# Walking through a minibinder interface with Csm2

The target is the CRISPR system Cms protein Csm2 from Desulfobacterales, possibly just one domain of it: MRVADEIKAHFDKNKNHQFGDVPASTIVKWAESCKFKERQLTPTQMRRFYDAIRGVWDDPKMKNMADGDKLEEMFLARLIFLRPAFAGAVRKNKIPPAFKEIMDQSIQKVKKKKDMYKFVKFFEAIIQYAE

The starting design is an 80-residue minibinder: MLTKEQIEALKKIADFYFWLLKGILSSQGKEAAIKYYERIVKKAAKKAGISEEETSKAFNKLIGVFFSSDGKEIEFDYKN

Structure prediction before any mutation:
């Protein structure tokens, strides 16, 4: 089963859960299961996306939030705007469609600070497990 | 001593992985970042067909990733 399908299935079974509710072991399992090759995930594109993600996470307003606090619209918008960037990168053959699907499924489930933390860790793990 | 092909192979591995080390250091701490660096060195050494020691020395010169003498600091020069 594709990792994007596993993510969707998880949240179909757990409709009240967001990304932060996913156990860390499951996050790592999903990231390891991606099995992307280095050539599929160009460093320029991955650094671009990670810088945007870290920009949200490292923002002083984010650092002052409690784990259960909902993200302000400004943070949600910054994450949502990654989706067109993923789509454009797929069109230019810069990233695999599977990577975009995985990111889209994950971003939809980021609503609170704790969700954002797990999402950052998931992105890092996907790259750490690339071959 | 290293061939041009070996240097290019090391650069490609570094370009793919090393931009993440700063984030890992911030998110997971120094020990995790050191372990991740060591994994990169092992992978790069295998791909380049050279020792891990030679690989680490090359990375120090190519991208400026250093450990302090006491092993508690990581410095790196991250290219755009």
């Amino acid at each position: 089963m594709r990792v994007a399908d596993e993510i969707k299935a998880h949240f179909d079974k757990n409709k009240n859960h967001q990304f932060g509710d996913v156990p860390a072991s499951t996050i790592v399992k999903w990231a390891e299961s991606c099995k992307f090759k280095e050539r599929q995930l160009t460093p320029t594109q991955m650094r671009r996306f990670y810088d945007a993600i870290r920009g949200v996470w490292d923002d002083p307003k984010m650092k002052n939030m409690a784990d259960g606090d909902k993200l302000e619209e400004m943070f949600l918008a910054r994450l949502i705007f990654l989706r067109p960037a993923f789509a454009g990168a797929v069109r230019k053959n810069k990233i695999p469609p599977a990577f975009k699907e995985i990111m889209d499924q994950s971003i939809q489930k980021v609503k609170k600070k704790k969700d954002m933390y797990k999402f950052v860790k998931f992105f890092e793990a996907i790259i750490q497990y690339a071959e | 001593m290293l061939t041009k092909e070996q240097i290019e192979a090391l650069k490609k591995i570094a370009d793919f992985y090393f931009w993440l080390l700063k984030g890992i250091l911030s998110s997971q701490g120094k020990e995790a970042a050191i372990k991740y660096y060591e994994r990169i060195v092992k992978k790069a050494a295998k791909k380049a067909g050279i020792s891990e020691e030679e690989t680490s020395k090359a990375f120090n010169k190519l991208i400026g990733v250093f450990f302090s003498s006491d092993g508690k600091e990581i410095e790196f020069d991250y290219k755009n």

The site is mostly helical. The binder's first helix runs from the target's Glu38 and Pro43, past Tyr50 and Ile127, to Arg54 and Lys121. Its second helix reaches the target's Glu38, Gln128 and Ala130.

All structures and binding effects here are model predictions, not experimental findings. Each design changes binder residues in the parent, the best design so far, and is compared with it.

## 1. Tyr17His, Tyr36Ile, Tyr78Phe

On the first helix, Tyr17 hydrogen-bonds to the target's Glu38 and Ala130 backbone. On the second, Tyr36 rests against the target's Gln128. Tyr78, in a loop, has no steady contact.

Under these changes, interaction with the target is predicted to be disfavoured, so the parent stays. No reliable pose emerges. Histidine may be too short to keep the tyrosine's hydrogen bonds.

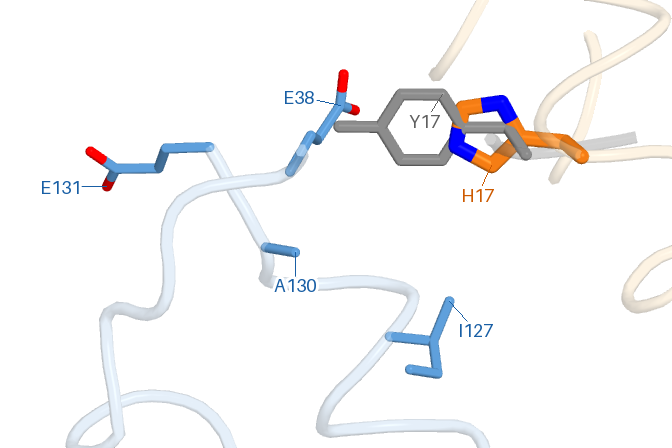
Tyr17His near the target's Glu38, Ile127, Ala130 and Glu131, with the old side chain gray, the new one orange and target residues blue. Throughout, dashed lines are the polar contacts of just the one model drawn; the text goes by what most predictions agree on, which may be fewer bonds.

## 2. Ile24Phe, Lys47Gln, Tyr78Leu

Ile24, on the first helix, touches the target's Gln128. Lys47, on the second, forms a salt bridge with the target's Glu38. Tyr78 has no regular partner.

As for this trio, the binder ends up with worse predicted binding, and the parent remains. Its placement is uncertain. A bulky ring at 24 could crowd the interface, and glutamine removes a charge pair.

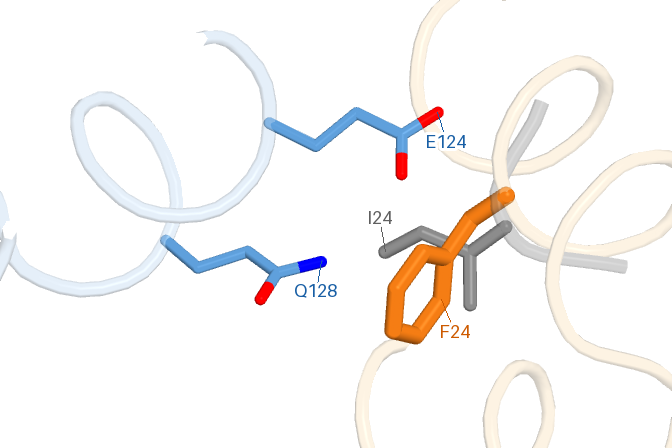
Ile24Phe beside the target's Glu124 and Gln128.

## 3. Ile13Val, Phe16Ala, Gln28Arg

All three lie on the first helix. Ile13 grazes the target's Glu38, while Phe16 covers its Glu38, Leu41, Pro43 and Ala130. Gln28 touches the target's Lys121 and hydrogen-bonds to Glu124.

These first-helix changes weaken predicted binding and are dropped. The model cannot settle on a pose. Alanine probably leaves a gap, and arginine may be repelled by the target's Lys121.

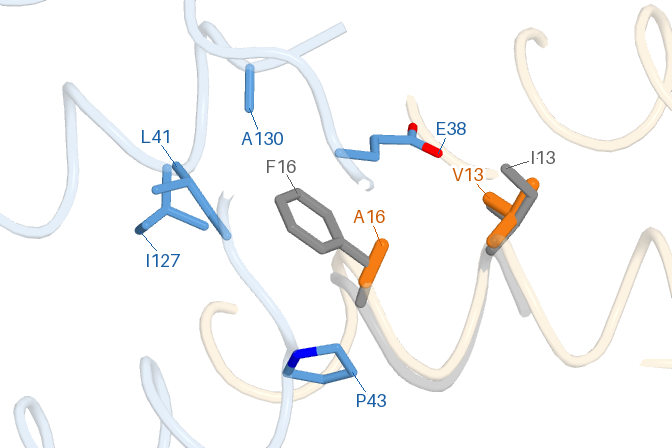
Phe16Ala and Ile13Val, laid onto the parent's pose, with the target's Glu38, Leu41, Pro43, Ile127 and Ala130.

## 4. Leu20Phe, Ser26Gly, Tyr78Arg

Leu20, midway along the first helix, sits against the target's Tyr50, Glu124 and Ile127. Ser26 brushes the target's Arg54, and Tyr78 makes no lasting contact.

The changes seem to do little to predicted binding, so the parent is kept. Phe20 retains leucine's partners and adds the target's Gln128, while Gly26 and Arg78 contribute little. Binder Ile24 gains the target's Glu124 and Ser27 bonds to its Lys121, but Phe16 loses the target's Glu38, Leu41 and Ala130. Gains and losses may cancel.

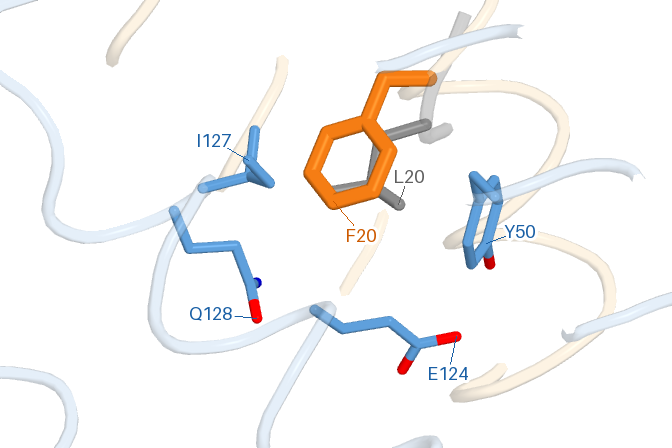
Leu20Phe among the target's Tyr50, Glu124, Ile127 and Gln128.

## 5. Leu20Ala, Gly23Ser

Leu20 lies against the target's Tyr50, Glu124 and Ile127. One turn along, the backbone of Gly23 hydrogen-bonds to the target's Arg54.

This variant is predicted to leave the binder less able to bind, and is set aside. No dependable pose is found. Alanine gives up nonpolar surface, and even serine may obstruct the close approach that glycine allows.

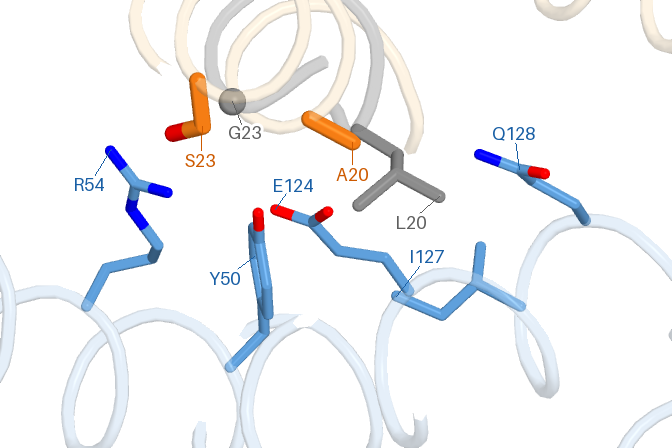
Leu20Ala and Gly23Ser with the target's Tyr50, Arg54, Glu124, Ile127 and Gln128.

## 6. Gly23Lys, Tyr36Met

Gly23 offers its backbone to the target's Arg54, and Tyr36 leans on the target's Gln128.

When introduced together, these changes impair predicted binding, so the parent stands. The docking is unresolved. Lysine would bring bulk and positive charge near that arginine, while methionine lacks tyrosine's flat face.

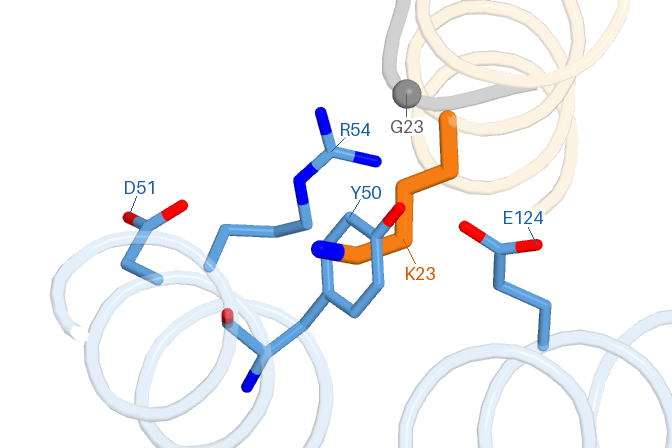
Gly23Lys, laid onto the parent's pose, near the target's Tyr50, Asp51, Arg54 and Glu124.

## 7. Phe16His, Ile24Thr, Arg39Ile

Phe16 contacts the target's Glu38, Leu41, Pro43 and Ala130. Ile24 touches the target's Gln128, which Arg39 on the second helix only skims.

Under these changes, interaction is predicted to be strongly favoured, and this design becomes the parent. His16 keeps only the target's Pro43, Thr24 hydrogen-bonds to its Gln128, and Ile39 has no steady partner. Binder Tyr17 loses its bond to the target's Ala130. Threonine's hydroxyl plausibly suits a polar neighbour, but the contacts do not fully explain so large a gain, and no change can be credited alone.

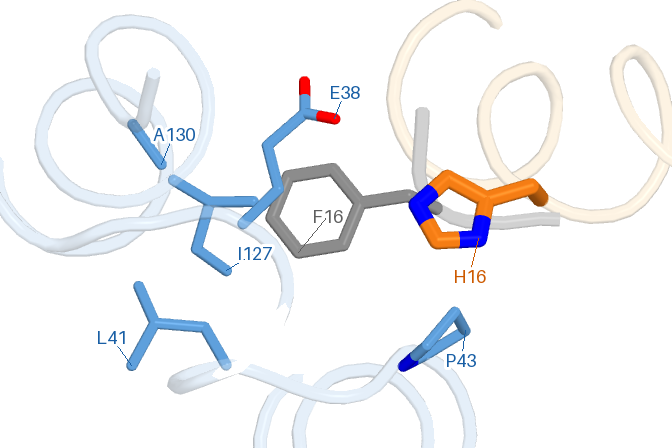
Phe16His with the target's Glu38, Leu41, Pro43, Ile127 and Ala130.

## 8. Leu20Pro, Thr24Leu, Gln28Val

In the new parent, Leu20 touches the target's Tyr50, Glu124, Ile127 and Gln128. Thr24 and Gln28 hydrogen-bond to the target's Gln128 and Glu124, respectively.

As for this set, predicted binding ends up far worse, and the parent stays. There is no trustworthy pose. Proline probably distorts the helix, and neither leucine nor valine has a hydrogen-bonding side chain.

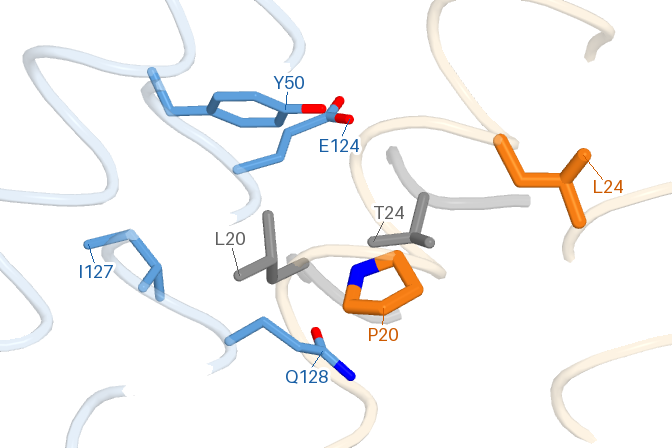
Leu20Pro and Thr24Leu near the target's Tyr50, Glu124, Ile127 and Gln128.

## 9. Tyr36Glu, Lys47Pro

Tyr36 meets the target's Gln128, and Lys47 pairs with the target's Glu38.

These second-helix changes greatly weaken predicted binding and are discarded. The binder cannot be placed with confidence. Trading a ring for a charge and putting proline into a helix could both undermine the fold.

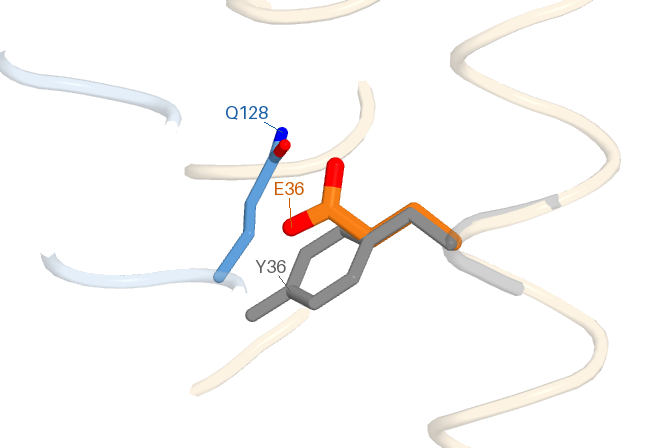
Tyr36Glu, laid onto the parent's pose, beside the target's Gln128.

## 10. His16Phe, Trp19Phe, Ser27Arg

Along the first helix, His16 touches the target's Pro43, and Trp19 spans its Met46, Arg47 and Tyr50. Ser27 hydrogen-bonds to the target's Glu124 in this parent.

The changes seem to hurt predicted binding badly, so none is kept. No clear pose results. Phenylalanine may cover too little of the tryptophan's patch, though reverting position 16 or adding a charge at 27 could also matter.

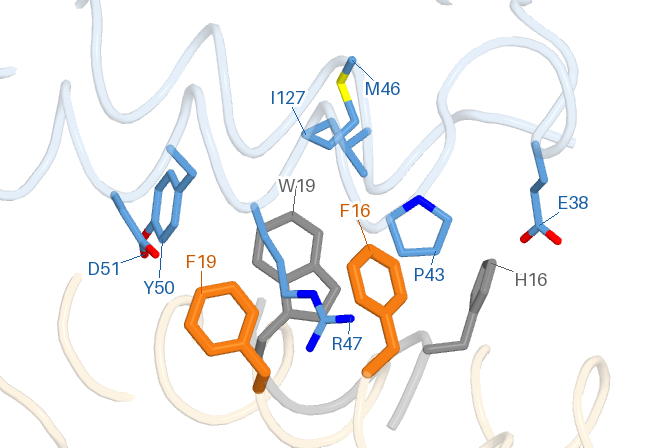
Trp19Phe and His16Phe, laid onto the parent's pose, with the target's Glu38, Pro43, Met46, Arg47, Tyr50 and Ile127.

## 11. Asp15Glu, Ser27Ile, Lys47Glu

Asp15, on the first helix, has no steady contact in this parent. Ser27 bonds to the target's Glu124, and Lys47 to its Glu38.

This variant is predicted to be much less able to bind, and the parent remains. Its pose is indeterminate. Glu47 would face a like charge, and isoleucine, which branches close to the backbone, may fit awkwardly at 27.

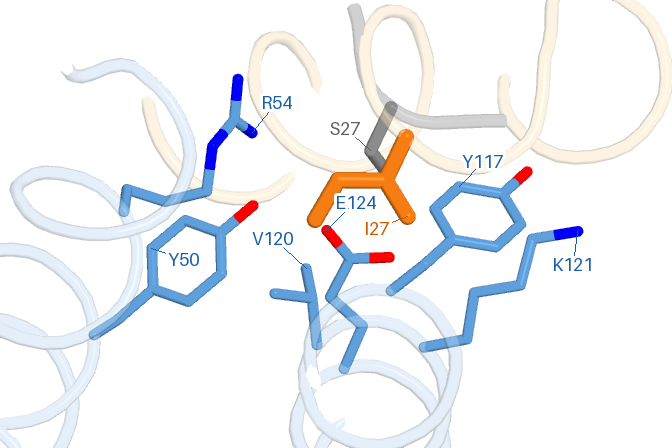
Ser27Ile, laid onto the parent's pose, among the target's Tyr50, Arg54, Tyr117, Val120, Lys121 and Glu124.

## 12. Asp15Ser, His16Tyr, Gly23Arg

Asp15 lacks a regular partner, His16 rests on the target's Pro43, and Gly23 bonds to its Arg54.

When introduced, these changes severely impair predicted binding and are not retained. The model offers no firm placement. As with serine and lysine, a side chain at 23 may get in the way, although each was tried alongside other changes.

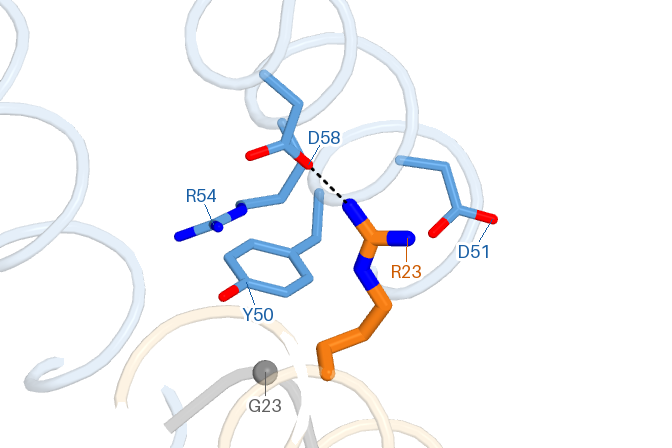
Gly23Arg near the target's Tyr50, Asp51, Arg54 and Asp58.

## 13. Leu20Phe, Ser27Asn

Leu20 contacts the target's Tyr50, Glu124, Ile127 and Gln128, while Ser27 bonds to that same Glu124.

Under this pair, interaction is predicted to be strongly disfavoured, leaving the parent in place. No convincing pose appears. Phe20 was tolerated in design 4, so asparagine, or a poorer fit for the ring in this parent, may be responsible.

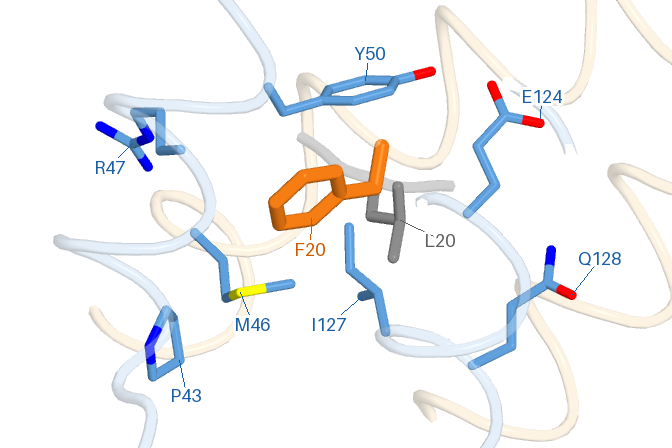
Leu20Phe with the target's Pro43, Tyr50, Glu124, Ile127 and Gln128.

## 14. Leu20Ile, Ser27Arg

Leu20 sits by the target's Tyr50 and Ile127, and both it and Ser27 reach the target's Glu124.

As for these two, the binder ends up with much worse predicted binding, and the parent holds. The pose is again unreliable. Isoleucine's different branching may spoil the packing, and arginine could be unwelcome near the target's Arg54 and Lys121.

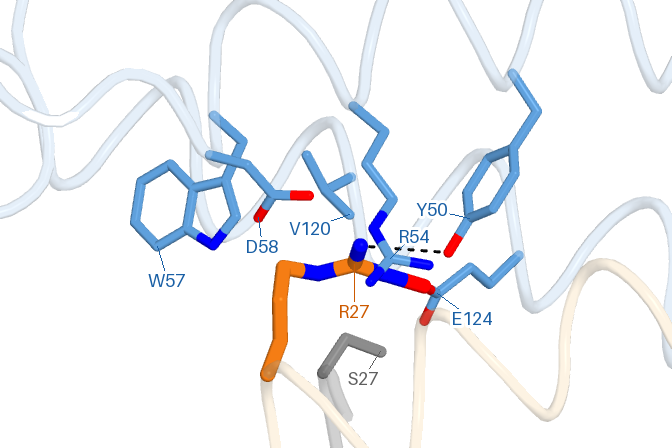
Ser27Arg among the target's Tyr50, Arg54, Trp57, Asp58, Val120 and Glu124.

## 15. Trp19Met, Leu20Arg

Trp19 lies across the target's Met46, Arg47 and Tyr50. Leu20 shares that tyrosine and also touches the target's Glu124, Ile127 and Gln128.

These mid-helix changes sharply weaken predicted binding and are dropped. No well-defined complex emerges. Losing the broad ring while pushing a charge into a largely nonpolar contact is the likely cause.

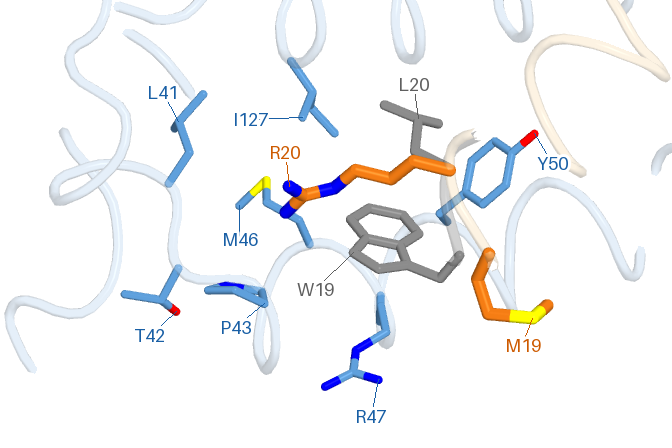
Trp19Met and Leu20Arg, laid onto the parent's pose, with the target's Pro43, Met46, Arg47, Tyr50 and Ile127.

## 16. Ser27Leu, Tyr36Phe

Ser27 hydrogen-bonds to the target's Glu124, and Tyr36 rests on its Gln128.

The changes seem to help predicted binding greatly, and both are carried forward. Leu27 nestles among the target's Trp57, Tyr117, Val120, Lys121 and Glu124, while Phe36 keeps the Gln128 contact. Binder His16 gains the target's Glu38 and a hydrogen bond to its Leu41 backbone. Binder Tyr17 reaches the target's Ile127, and Lys47 loses its salt bridge.

Leucine probably fills a hydrophobic patch that serine leaves bare, though its effect is not isolated. Isoleucine's poor showing in design 11 could reflect its shape or the accompanying changes.

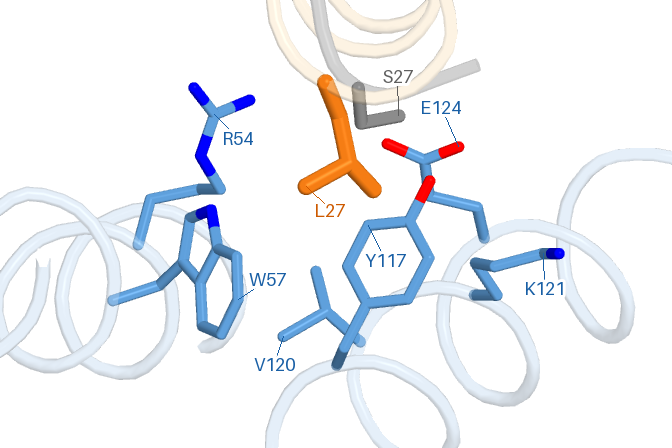
Ser27Leu among the target's Arg54, Trp57, Tyr117, Val120, Lys121 and Glu124.

## What this target wants

Design 16 is the best overall, with a confidently modelled interface and far better predicted binding than the start. It carries Phe16His, Ile24Thr, Ser27Leu, Tyr36Phe and Arg39Ile.

Its sequence is: MLTKEQIEALKKIADHYFWLLKGTLSLQGKEAAIKFYEIIVKKAAKKAGISEEETSKAFNKLIGVFFSSDGKEIEFDYKN

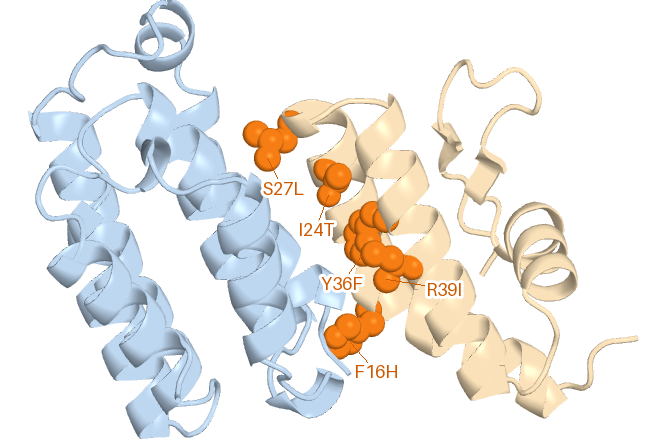
The final complex, with the target pale blue, the binder pale orange and side chains that differ from the start as orange spheres.

The predictions favour a first helix with hydrophobic anchors: Trp19 against the target's Met46, Arg47 and Tyr50, Leu20 against its Tyr50 and Ile127, and Leu27 by its Trp57, Tyr117 and Val120. Between them, Gly23 appears to allow close approach to the target's Arg54, which binder Ser26 also hydrogen-bonds.

Around these anchors, the predictions favour polar partners: His16 and Tyr17 near the target's Glu38, and Thr24 and Gln28 by its Glu124, with Thr24 also bonding to Gln128. The second helix supplies an aromatic ring at 36 against the target's Gln128, and Lys43 bonds to the target's Ala130 backbone. The Lys47 salt bridge appears dispensable.

Since changes always came in groups, the cautions are inferences. The predictions favour avoiding helix prolines, any side chain at 23, smaller residues at 19, alanine or arginine at 20, arginine at 27 and loss of the ring at 36.